Q: The target is a thioesterase from the bacterial group Acidimicrobiales, possibly one domain of a longer protein, and the binder is an antibody Fv, a paired heavy chain (HC) and light chain (LC).
Target sequence: MVCFDDAIESWMDFIGLGRPHREVHAVTTFSAQNHVTYVREVQEGANLKVTTQLLGFDWKRVHAIQVMWNVDENFIAATCEVMSLHVSEETRRVSEMDESAYSRLTEIWASHKELEVPDQVGQTMSVPGWPPSSP
Starting antibody, HC then LC: VH: QVQLVQSGSELKKPGASVKVSCKASEYDFTDYDINWVKQAPGQGFEWMGWIMTFLGKPTYAQGFTGRFVFSLDTSVSTAYLQISSLKAEDTATYYCANEDDEVMQYWGQGTTVTVSS VL: DVVMTQTPPSLPVNPGEPASISCRSSQSLSNKKRKKLFHWYLQKPGQSPQLLIYKVSNRFSGVPDRFSGSGSGTDFTLKISWVEAEDVGVYFCSQIVGVPITFGGGTKLEIK

Folding the sequences together gives this model.
């Protein structure tokens, strides 16, 4: 989770919703939902990197998936699907982001909309066949 | 056109409970949060609190932290206000209102709860 | 809590005449983002409230041009450039800058 925490902050900086912006405008970005999937174990000391793919957005929300790669062996180690909310610190309510952030997301979407969506997106947790039926 | 349709008015005795529904239509229910507002007879409006529809997380105004419960059923785009242990002072019309970007835009028609012995 | 004081409490007006309603807050409603979270509502007889003006001066969808809002700091005004019969009802201001949200006491607009 620490690597994903660092990556989400870098992602927020990239889209113009980083800490300097949030402090000036009295807003916060709140990770409302996170869904982490551990796909494959990594060895101690493995070189890892995290990529972020935009899945969707509106004036209040940013939906993204972060993928942790084992760079040495070239496989996906884990994913973190995140839904972020834009919140006013003054009112503690969901609020719209500014036009600069929205425009940045629009530009990113133009290139990200053509990417394959990882299989981990939108997964729910269940036990197959649960609850038991009583024939 | 956006609508919030509330359940019908109710006559209750002290000590009973009431559950007011507020059904949203013509928009995605989780796009806008729901505020609850009380208007006692001959009085102005008193904000009771709100519920964040995306997470189902309620926030109550002071004075409404005890007998009042906000809840949701997102599968039917409906918010609920439950008042337990009804008192005469709960006699009022209760409104739900949706909120977008810190503005209460559309209000339900109101539900009058009358508490009398 | 932020107290919203509305004047006048009652406003009888001839049709076609202008009207002005004042709302004063007990604290400045300026916020750090220069958003002015102050709104006007109308409750017509037997109806639920309807949004008229949001964020001080923006007319909500379907609100006629004869309605306008202005103000800053602690002093806010709703103006109707000419009153029509359909404008009767109780007008409320509200603020959402602090918690709790608070409303003015209302101004009952009536046709003479």
């Amino acid at each position: 989770m620490v690597c994903f925490d660092d990556a989400i902050e870098s992602w927020m900086d990239f889209i113009g919703l980083g800490r300097p912006h949030r402090e000036v405008h009295a807003v916060t970005t709140f990770s409302a939902q996170n869904h982490v999937t551990y796909v494959r174990e990594v060895q101690e000391g493995a070189n890892l990197k995290v990529t972020t793919q935009l899945l969707g957005f509106d004036w209040k929300r940013v939906h993204a998936i972060q993928v942790m790669w084992n760079v040495d062996e070239n496989f996906i180690a884990a994913t973190c699907e995140v839904m972020s909310l834009h919140v006013s610190e003054e009112t503690r309510r969901v609020s719209e982001m500014d036009e600069s952030a929205y425009s940045r997301l629009t530009e990113i979407w133009a290139s990200h909309k053509e990417l394959e969506v990882p299989d981990q997106v939108g997964q729910t947790m269940s036990v197959p066949g649960w609850p038991p039926s009583s024939p | 056109q956006v609508q919030l349709v509330q359940s019908g008015s109710e006559l209750k005795k002290p000590g009973a409970s009431v559950k007011v529904s507020c059904k949203a239509s013509e928009y995605d229910f989780t796009d806008y949060d729901i505020n609850w507002v009380k208007q006692a007879p001959g009085q102005g409006f008193e904000w009771m609190g709100w519920i964040m529809t995306f997470l189902g997380k309620p926030t109550y105004a002071q004075g409404f932290t005890g007998r009042f419960v906000f809840s949701l059923d997102t599968s039917v785009s409906t918010a609920y206000l439950q008042i337990s242990s009804l008192k005469a002072e709960d006699t009022a019309t209760y409104y739900c209102a949706n909120e977008d970007d810190e503005v209460m835009q559309y209000w339900g028609q109101g539900t009058t709860v009358t508490v009398s012995s | 809590d932020v107290v919203m004081t509305q004047t006048p409490p009652s406003l009888p007006v001839n049709p076609g005449e202008p009207a002005s309603i004042s709302c004063r807050s007990s604290q400045s409603l300026s916020n750090k983002k220069r958003k002015k979270l102050f709104h006007w509502y109308l409750q017509k007889p037997g109806q639920s409230p309807q949004l008229l003006i949001y964020k001080v001066s923006n007319r909500f969808s379907g609100v006629p041009d004869r309605f306008s809002g202005s103000g800053s700091g602690t002093d806010f005004t709703l103006k109707i450039s000419w009153v029509e019969a359909e404008d009767v009802g109780v007008y409320f201001c509200s603020q959402i800058v602090g918690v709790p949200i608070t409303f003015g006491g209302g101004t009952k607009l009536e046709i003479k």
What kind of protein is this target?

A: Thioesterases are enzymes that cleave thioester bonds. In what follows, residues marked HC or LC belong to the antibody, and unmarked ones belong to the target. Numbers run sequentially along each chain. Everything here about structure and binding is computed by a structure prediction model, which also scores the interface; nothing is measured.

Q: What does the antibody's site on the target look like?

A: It is mixed. Lys60, Arg61, Arg92 and Arg93 bring positive charge, Asp58, Glu90 and Glu96 bring negative charge, and Ala32, Met83, Leu85 and Val94 offer greasy surface. In the starting model, HC Asp31 and HC Asp100 pair with Lys60 and Arg61, HC Met52, HC Phe54 and HC Leu55 cover the greasy patch, and several HC residues surround Arg93. The light chain lies mainly along His25, Ala26 and Glu90. This antibody is the first parent sequence.

Q: Take LC Asn31→Ser + LC Lys33→Thr, both in CDR-L1. How does that variant rank?

A: About the same, so the parent sequence stays. LC Asn31 hydrogen-bonds to target Glu90 and rests against it; Ser keeps only the hydrogen bond. LC Lys33 lies over His25 and Ala26, and Thr reaches only His25. Both new side chains are smaller but still polar, which may be why so little changes.

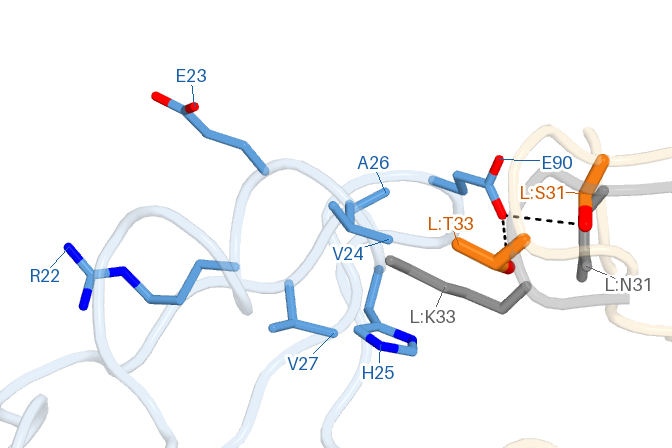
LC Asn31→Ser and LC Lys33→Thr near target His25, Ala26 and Glu90, with old side chains gray, new ones orange and target residues blue. These views use one predicted model apiece and draw its polar contacts as dashes; some don't hold up in repeat predictions, and the text doesn't count them.

Q: In CDR-H1, what does HC Asn35→Lys do?

A: It ranks far worse, and the parent sequence is kept. HC Asn35 hydrogen-bonds to target Arg93. With Lys there, the model no longer settles on a dependable placement, so the new contacts can't be read. A likely reason is repulsion, since Lys and Arg93 are both positively charged.

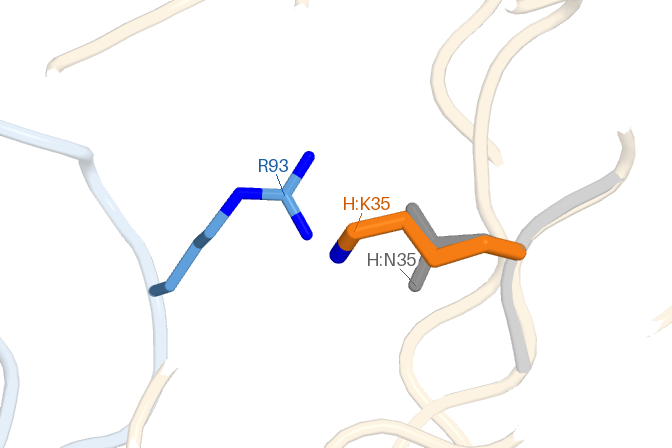
HC Asn35→Lys beside target Arg93, with the variant laid onto the earlier design's pose.

Q: And HC Leu55→Phe, in CDR-H2?

A: This variant also ranks far worse, and the parent sequence stands. HC Leu55 sits against target Ala32 and Gln33. The Phe version has no trustworthy pose. Both side chains are greasy, so size is the likelier problem: the larger ring may not fit in the space Leu fills.

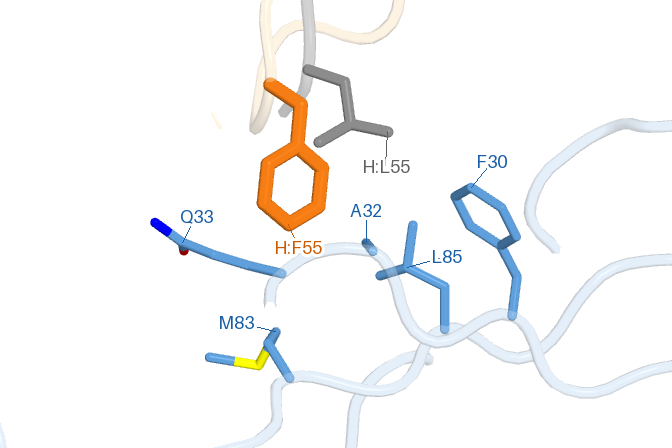
HC Leu55→Phe near target Ala32, Gln33, Met83 and Leu85.

Q: What about LC Ile101→Thr, in CDR-L3?

A: It ranks better and becomes the parent sequence. LC Ile101 only grazes target Arg93, while Thr hydrogen-bonds to it. HC Glu102 gives up its packing against Arg93 in the same model. As this is a single edit, the predicted gain belongs to it, probably because a polar side chain suits a charged neighbour better than a greasy one.

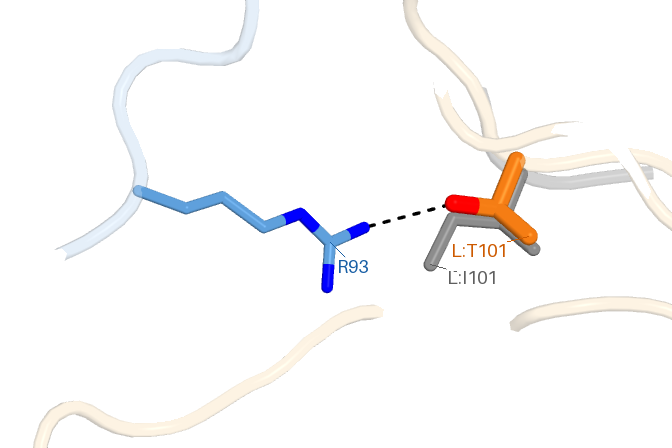
LC Ile101→Thr at target Arg93.

Q: Now HC Asp101→His in CDR-H3 + LC Asn31→His in CDR-L1?

A: Far worse, so neither edit is carried forward. In the parent sequence, the side chain of HC Asp101 hydrogen-bonds to the backbone of target Glu96 and packs there, despite the like charges. LC Asn31 has no steady contact at this stage. The variant yields no reliable pose, so the contacts don't explain the drop, and the two edits can't be told apart.

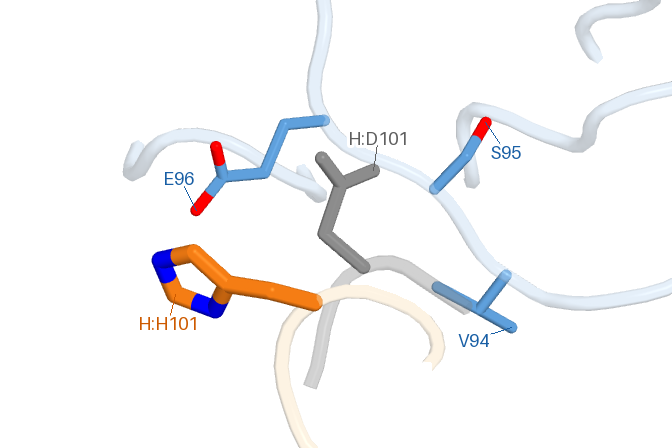
HC Asp101→His near target Val94, Ser95 and Glu96.

Q: How does HC Thr30→Ser + LC Arg34→Tyr fare, one edit in CDR-H1 and one in CDR-L1?

A: It ranks about the same, leaving the parent sequence in place. HC residue 30 merely skims target Arg61 before and after. LC Arg34 forms a salt bridge with Glu90, and Tyr loses it without finding another steady contact. LC Lys32 now lies against Ala26, which may offset part of that loss.

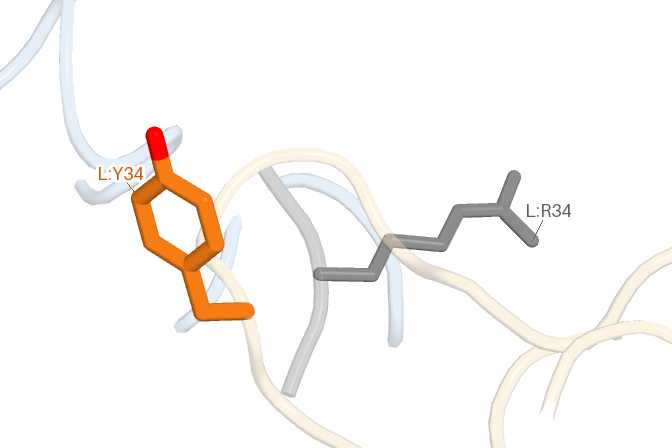
LC Arg34→Tyr, with the old binder laid onto the new pose and no target residue close enough to be drawn.

Q: In CDR-L3, what follows from LC Ile96→Asn?

A: A worse rank; the parent sequence keeps Ile. LC Ile96 packs against target Arg93, whereas Asn makes only a marginal contact with Thr91. HC Glu102 also loses its packing on Thr91, though LC Lys33 gains some on Val24. Asn probably offers too little greasy surface to replace Ile.

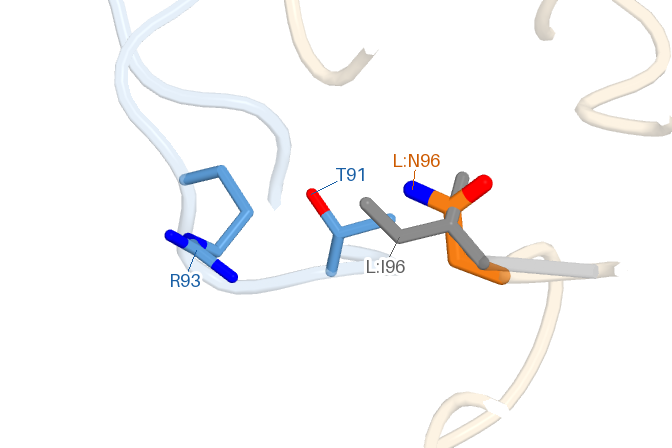
LC Ile96→Asn near target Thr91 and Arg93.

Q: What of HC Asp33→Arg + HC Asn35→Leu, both in CDR-H1?

A: This pair ranks far worse and is dropped. HC Asp33 is just within reach of target Val94, and HC Asn35 hydrogen-bonds to Arg93. No dependable pose replaces them. Arg adds positive charge near Arg92 and Arg93, and Leu's side chain cannot hydrogen-bond; either could plausibly hurt, but the pair doesn't show which does.

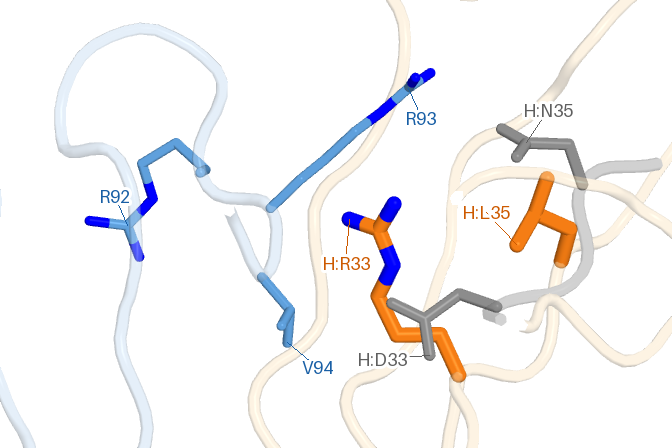
HC Asp33→Arg and HC Asn35→Leu near target Arg92, Arg93 and Val94.

Q: Back at LC position 96, what if Ile96→Asp puts a negative charge near Arg93?

A: The variant ranks worse, and Ile stays in the parent sequence. Asp doesn't pair with target Arg93 in the model; it makes only a slight contact with Thr91, and the packing of Ile on Arg93 is gone. HC Met52 also loses its packing on Val94. Opposite charge alone evidently doesn't make up for the lost greasy surface here.

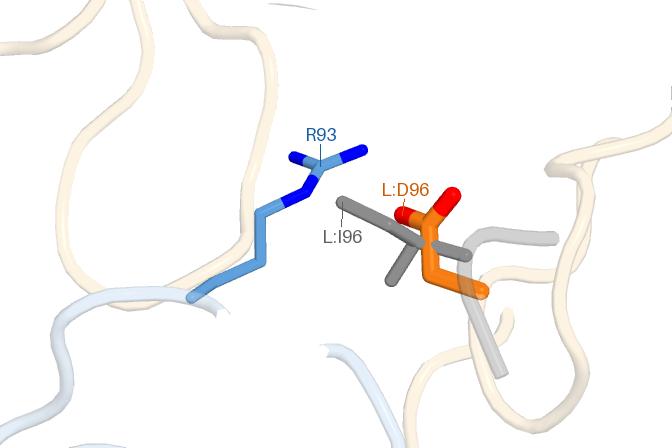
LC Ile96→Asp near target Arg93.

Q: Next, HC Met52→Tyr in CDR-H2 + HC Glu102→His in CDR-H3?

A: Far worse, and the parent sequence is unchanged. HC Met52 covers target Leu85 and Val94, while HC Glu102 hydrogen-bonds to Ser88 and Thr91 and packs on Thr91. The variant has no pose firm enough to show what replaces these. Both edits alter size and polarity at contacting positions, so the blame can't be divided.

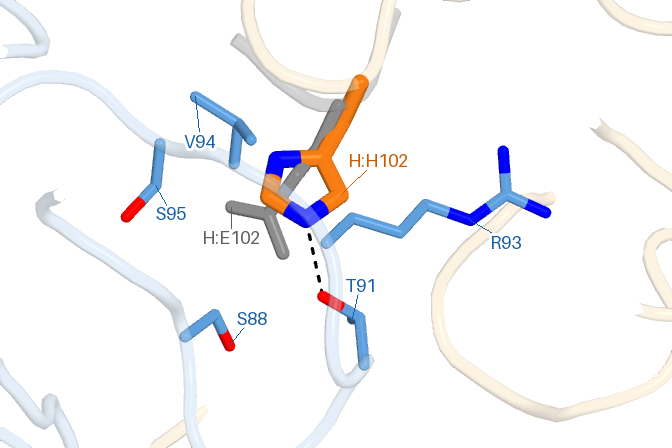
HC Glu102→His near target Ser88, Thr91, Arg93 and Ser95.

Q: Does HC Asp100→Asn in CDR-H3 + LC Arg34→Gly in CDR-L1 change the ranking?

A: Hardly: it ranks about the same, and the parent sequence remains. HC Asp100 has a salt bridge with target Lys60 but sits near like-charged Glu96. Asn, being neutral, swaps the salt bridge for a hydrogen bond and removes that clash of charge, a plausible even trade. LC Gly34 loses the contacts with Glu90, but LC Asn31 takes up a hydrogen bond and packing there, and LC Lys33 reaches His25.

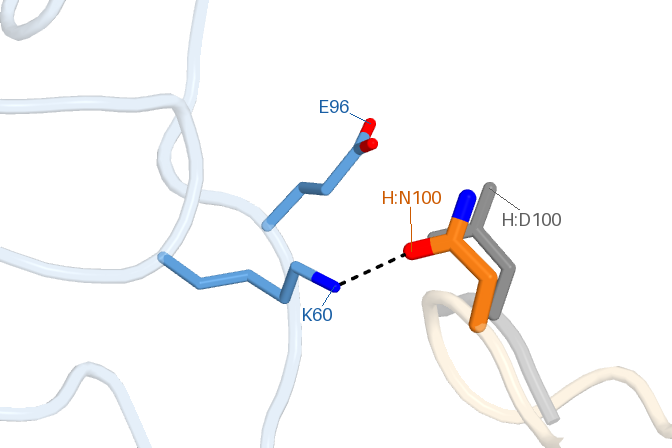
HC Asp100→Asn between target Lys60 and Glu96.

Q: Consider HC Thr30→Val in CDR-H1 + LC Lys32→Tyr in CDR-L1.

A: It ranks better, and both edits enter the parent sequence. HC residue 30 still only brushes target Arg61. LC Lys32 has no steady contact, but Tyr packs on Glu90. LC Arg34 now hydrogen-bonds to Ser88 and packs on it, and HC Glu102 leans on Arg93 again. The new contacts lie mostly around the light chain edit, perhaps because Tyr's ring offers more surface, but the pair isn't separated.

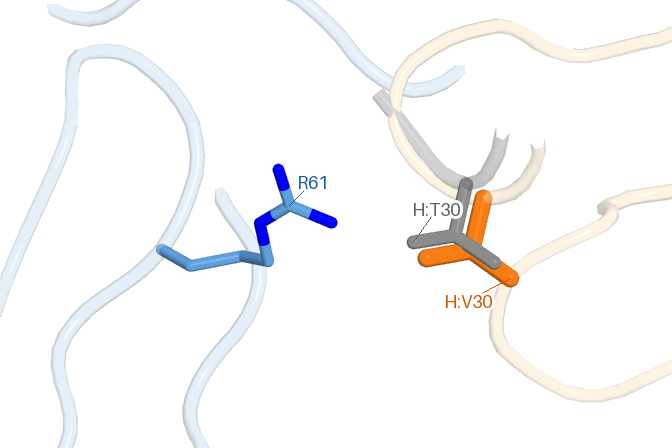
HC Thr30→Val near target Arg61.

Q: From that new parent sequence, what does HC Tyr32→Lys in CDR-H1 + LC Arg34→His in CDR-L1 do?

A: It ranks better again, and both edits are kept. HC Tyr32 just touches target Lys60; Lys has no steady contact. LC His34 keeps the hydrogen bond and packing at Ser88 and the bond from its own backbone to Glu90, and its side chain adds a hydrogen bond to the backbone of His25. HC Asp31 gains a salt bridge with Lys60, and LC Lys33 packs on Glu90, while HC Glu102 leaves Arg93. Moving the bulk of HC Tyr32 away from Lys60 may help HC Asp31 reach it, but the credit stays shared.

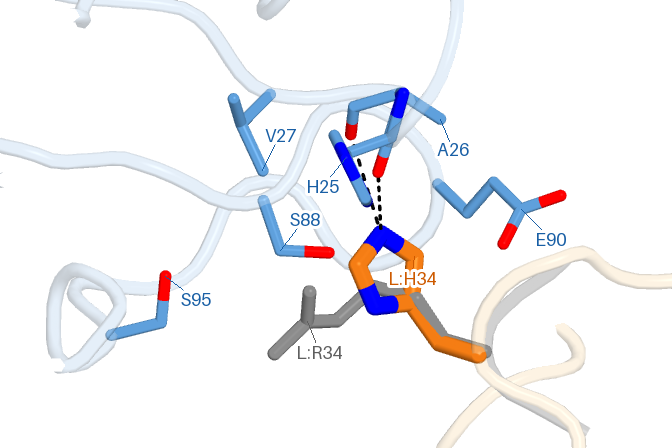
LC Arg34→His near target His25, Ser88 and Glu90.

Q: Suppose two light chain loops change together: LC His34→Phe in CDR-L1 + LC Ile96→Trp in CDR-L3.

A: That variant ranks far worse, so the parent sequence holds. LC Phe34 keeps none of the steady contacts His makes with target His25, Ser88 and Glu90. LC Trp96 still packs on Arg93 and adds Thr91, and HC Glu102 returns to Arg93. Yet HC Trp47 and HC Glu99 lose their packing on Arg93, and HC Met52 loses Val94. Trp is much larger than Ile and may displace these neighbours, though the pair can't confirm it.

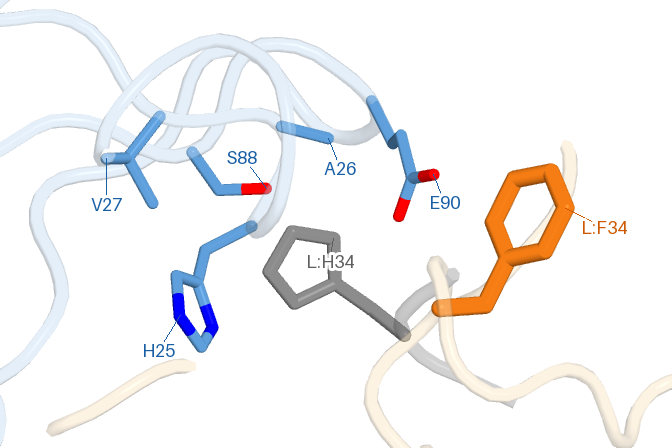
LC His34→Phe near target His25, Ser88 and Glu90.

Q: What about HC Glu102→Ala in CDR-H3 + LC Thr101→Asn in CDR-L3?

A: Far worse; the parent sequence is retained. HC Glu102 hydrogen-bonds to target Ser88 and Thr91 and packs on Thr91 and Ser95, and Ala has no steady contact. LC Asn101 keeps the hydrogen bond to Arg93, while HC Trp47 loses its packing there. The contacts point towards the loss of Glu's polar, longer side chain, but the edits come together, so that remains an inference.

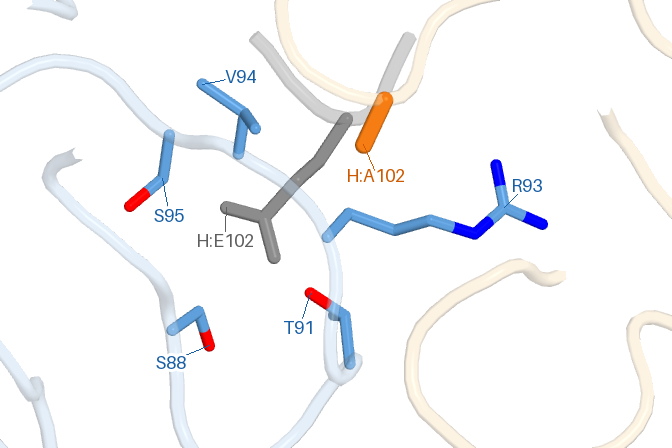
HC Glu102→Ala near target Ser88, Thr91 and Ser95.

Q: And HC Val30→Tyr in CDR-H1 + LC His34→Val in CDR-L1?

A: It ranks about the same, so the parent sequence carries on. HC Tyr30 makes a backbone hydrogen bond to target Arg61. LC Val34 loses the side chain bonds to His25 and Ser88 but keeps its backbone bond to Glu90 and packs there. HC Asp31 drops its salt bridge with Lys60, HC Leu55 loses Gln33, and the side chain of LC Lys33 shifts its hydrogen bond from the backbone of Val24 to that of Glu23. Gains and losses may roughly cancel.

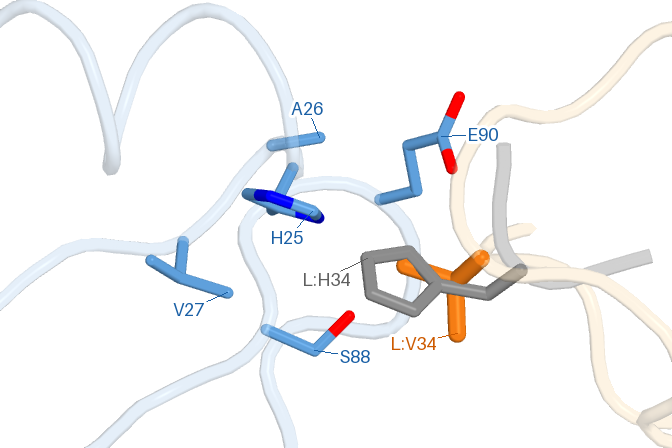
LC His34→Val near target His25, Ser88 and Glu90.

Q: Finally, HC Met52→Glu + HC Phe54→Leu, both in CDR-H2?

A: This ranks far worse, and the parent sequence is left as it was. HC Glu52 still touches target Leu85 but loses Val94. HC Leu54 keeps Met83 but loses Arg61 and Leu85. HC Asp31 also loses its salt bridge with Lys60, and LC His34 its bond to the backbone of His25. New contacts from HC Val30 to Arg61 and HC Glu102 to Arg93 don't compensate. A charged side chain and a smaller greasy one probably both suit this patch less well, but their shares are unknown.

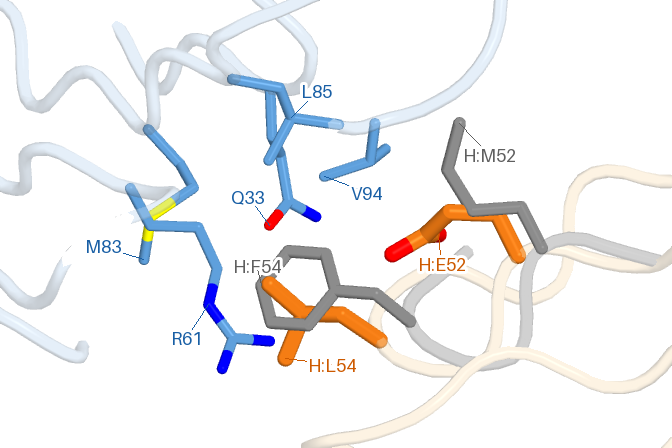
HC Met52→Glu and HC Phe54→Leu near target Arg61, Met83, Leu85 and Val94.

Q: Which design ends up best?

A: The last parent sequence, with HC Thr30→Val, HC Tyr32→Lys, LC Lys32→Tyr, LC Arg34→His and LC Ile101→Thr. It ranks far better than the start, and its predicted interface is held with moderate confidence.
Final antibody, HC then LC: VH: QVQLVQSGSELKKPGASVKVSCKASEYDFVDKDINWVKQAPGQGFEWMGWIMTFLGKPTYAQGFTGRFVFSLDTSVSTAYLQISSLKAEDTATYYCANEDDEVMQYWGQGTTVTVSS VL: DVVMTQTPPSLPVNPGEPASISCRSSQSLSNYKHKKLFHWYLQKPGQSPQLLIYKVSNRFSGVPDRFSGSGSGTDFTLKISWVEAEDVGVYFCSQIVGVPTTFGGGTKLEIK

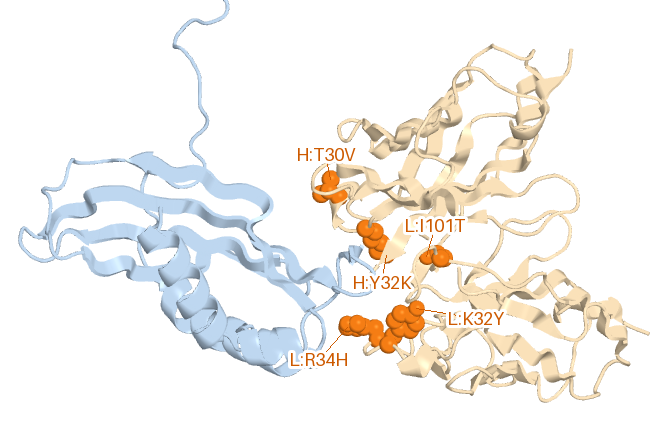
The whole final complex, with the target pale blue, the binder pale orange and the side chains that differ from the start shown as orange spheres.

Q: So what does this target want from a binder?

A: The predictions favor a ring of well-matched contacts around Arg93. HC Asn35 hydrogen-bonds to it, and neither Lys nor, in a pair, Leu serves there. LC position 101 wants a small polar side chain: Thr clearly improves on Ile. LC position 96 wants Ile, since Asn and Asp each rank worse alone; Trp fails only in a pair, so its own effect is uncertain.

Over the patch of Ala32, Met83, Leu85 and Val94, greasy side chains of the right size are favored. HC Leu55 should not grow to Phe, and HC Met52 and HC Phe54 are best left alone, though their edits were only tried in combinations. In CDR-H3, an acid at HC 102, reaching Ser88 and Thr91, looks important, as both pairs that remove it rank far worse. HC Asp101, beside Glu96, is also safer kept, on the evidence of one pair. HC Asp100 seems to tolerate Asn.

Some positions are more forgiving. HC position 30 accepts several side chains with little sign of a strong effect. LC position 34 accepts His, Val, Tyr or Gly in various pairs, while Phe appears only in a failing one. LC Tyr32 against Glu90 and HC Lys32 arrive in improved pairs, so their separate value is unproven, and HC Lys32 has no steady contact to explain any benefit. Above all, avoid adding positive charge beside Arg93, trading away greasy cover, or enlarging a side chain that already fits.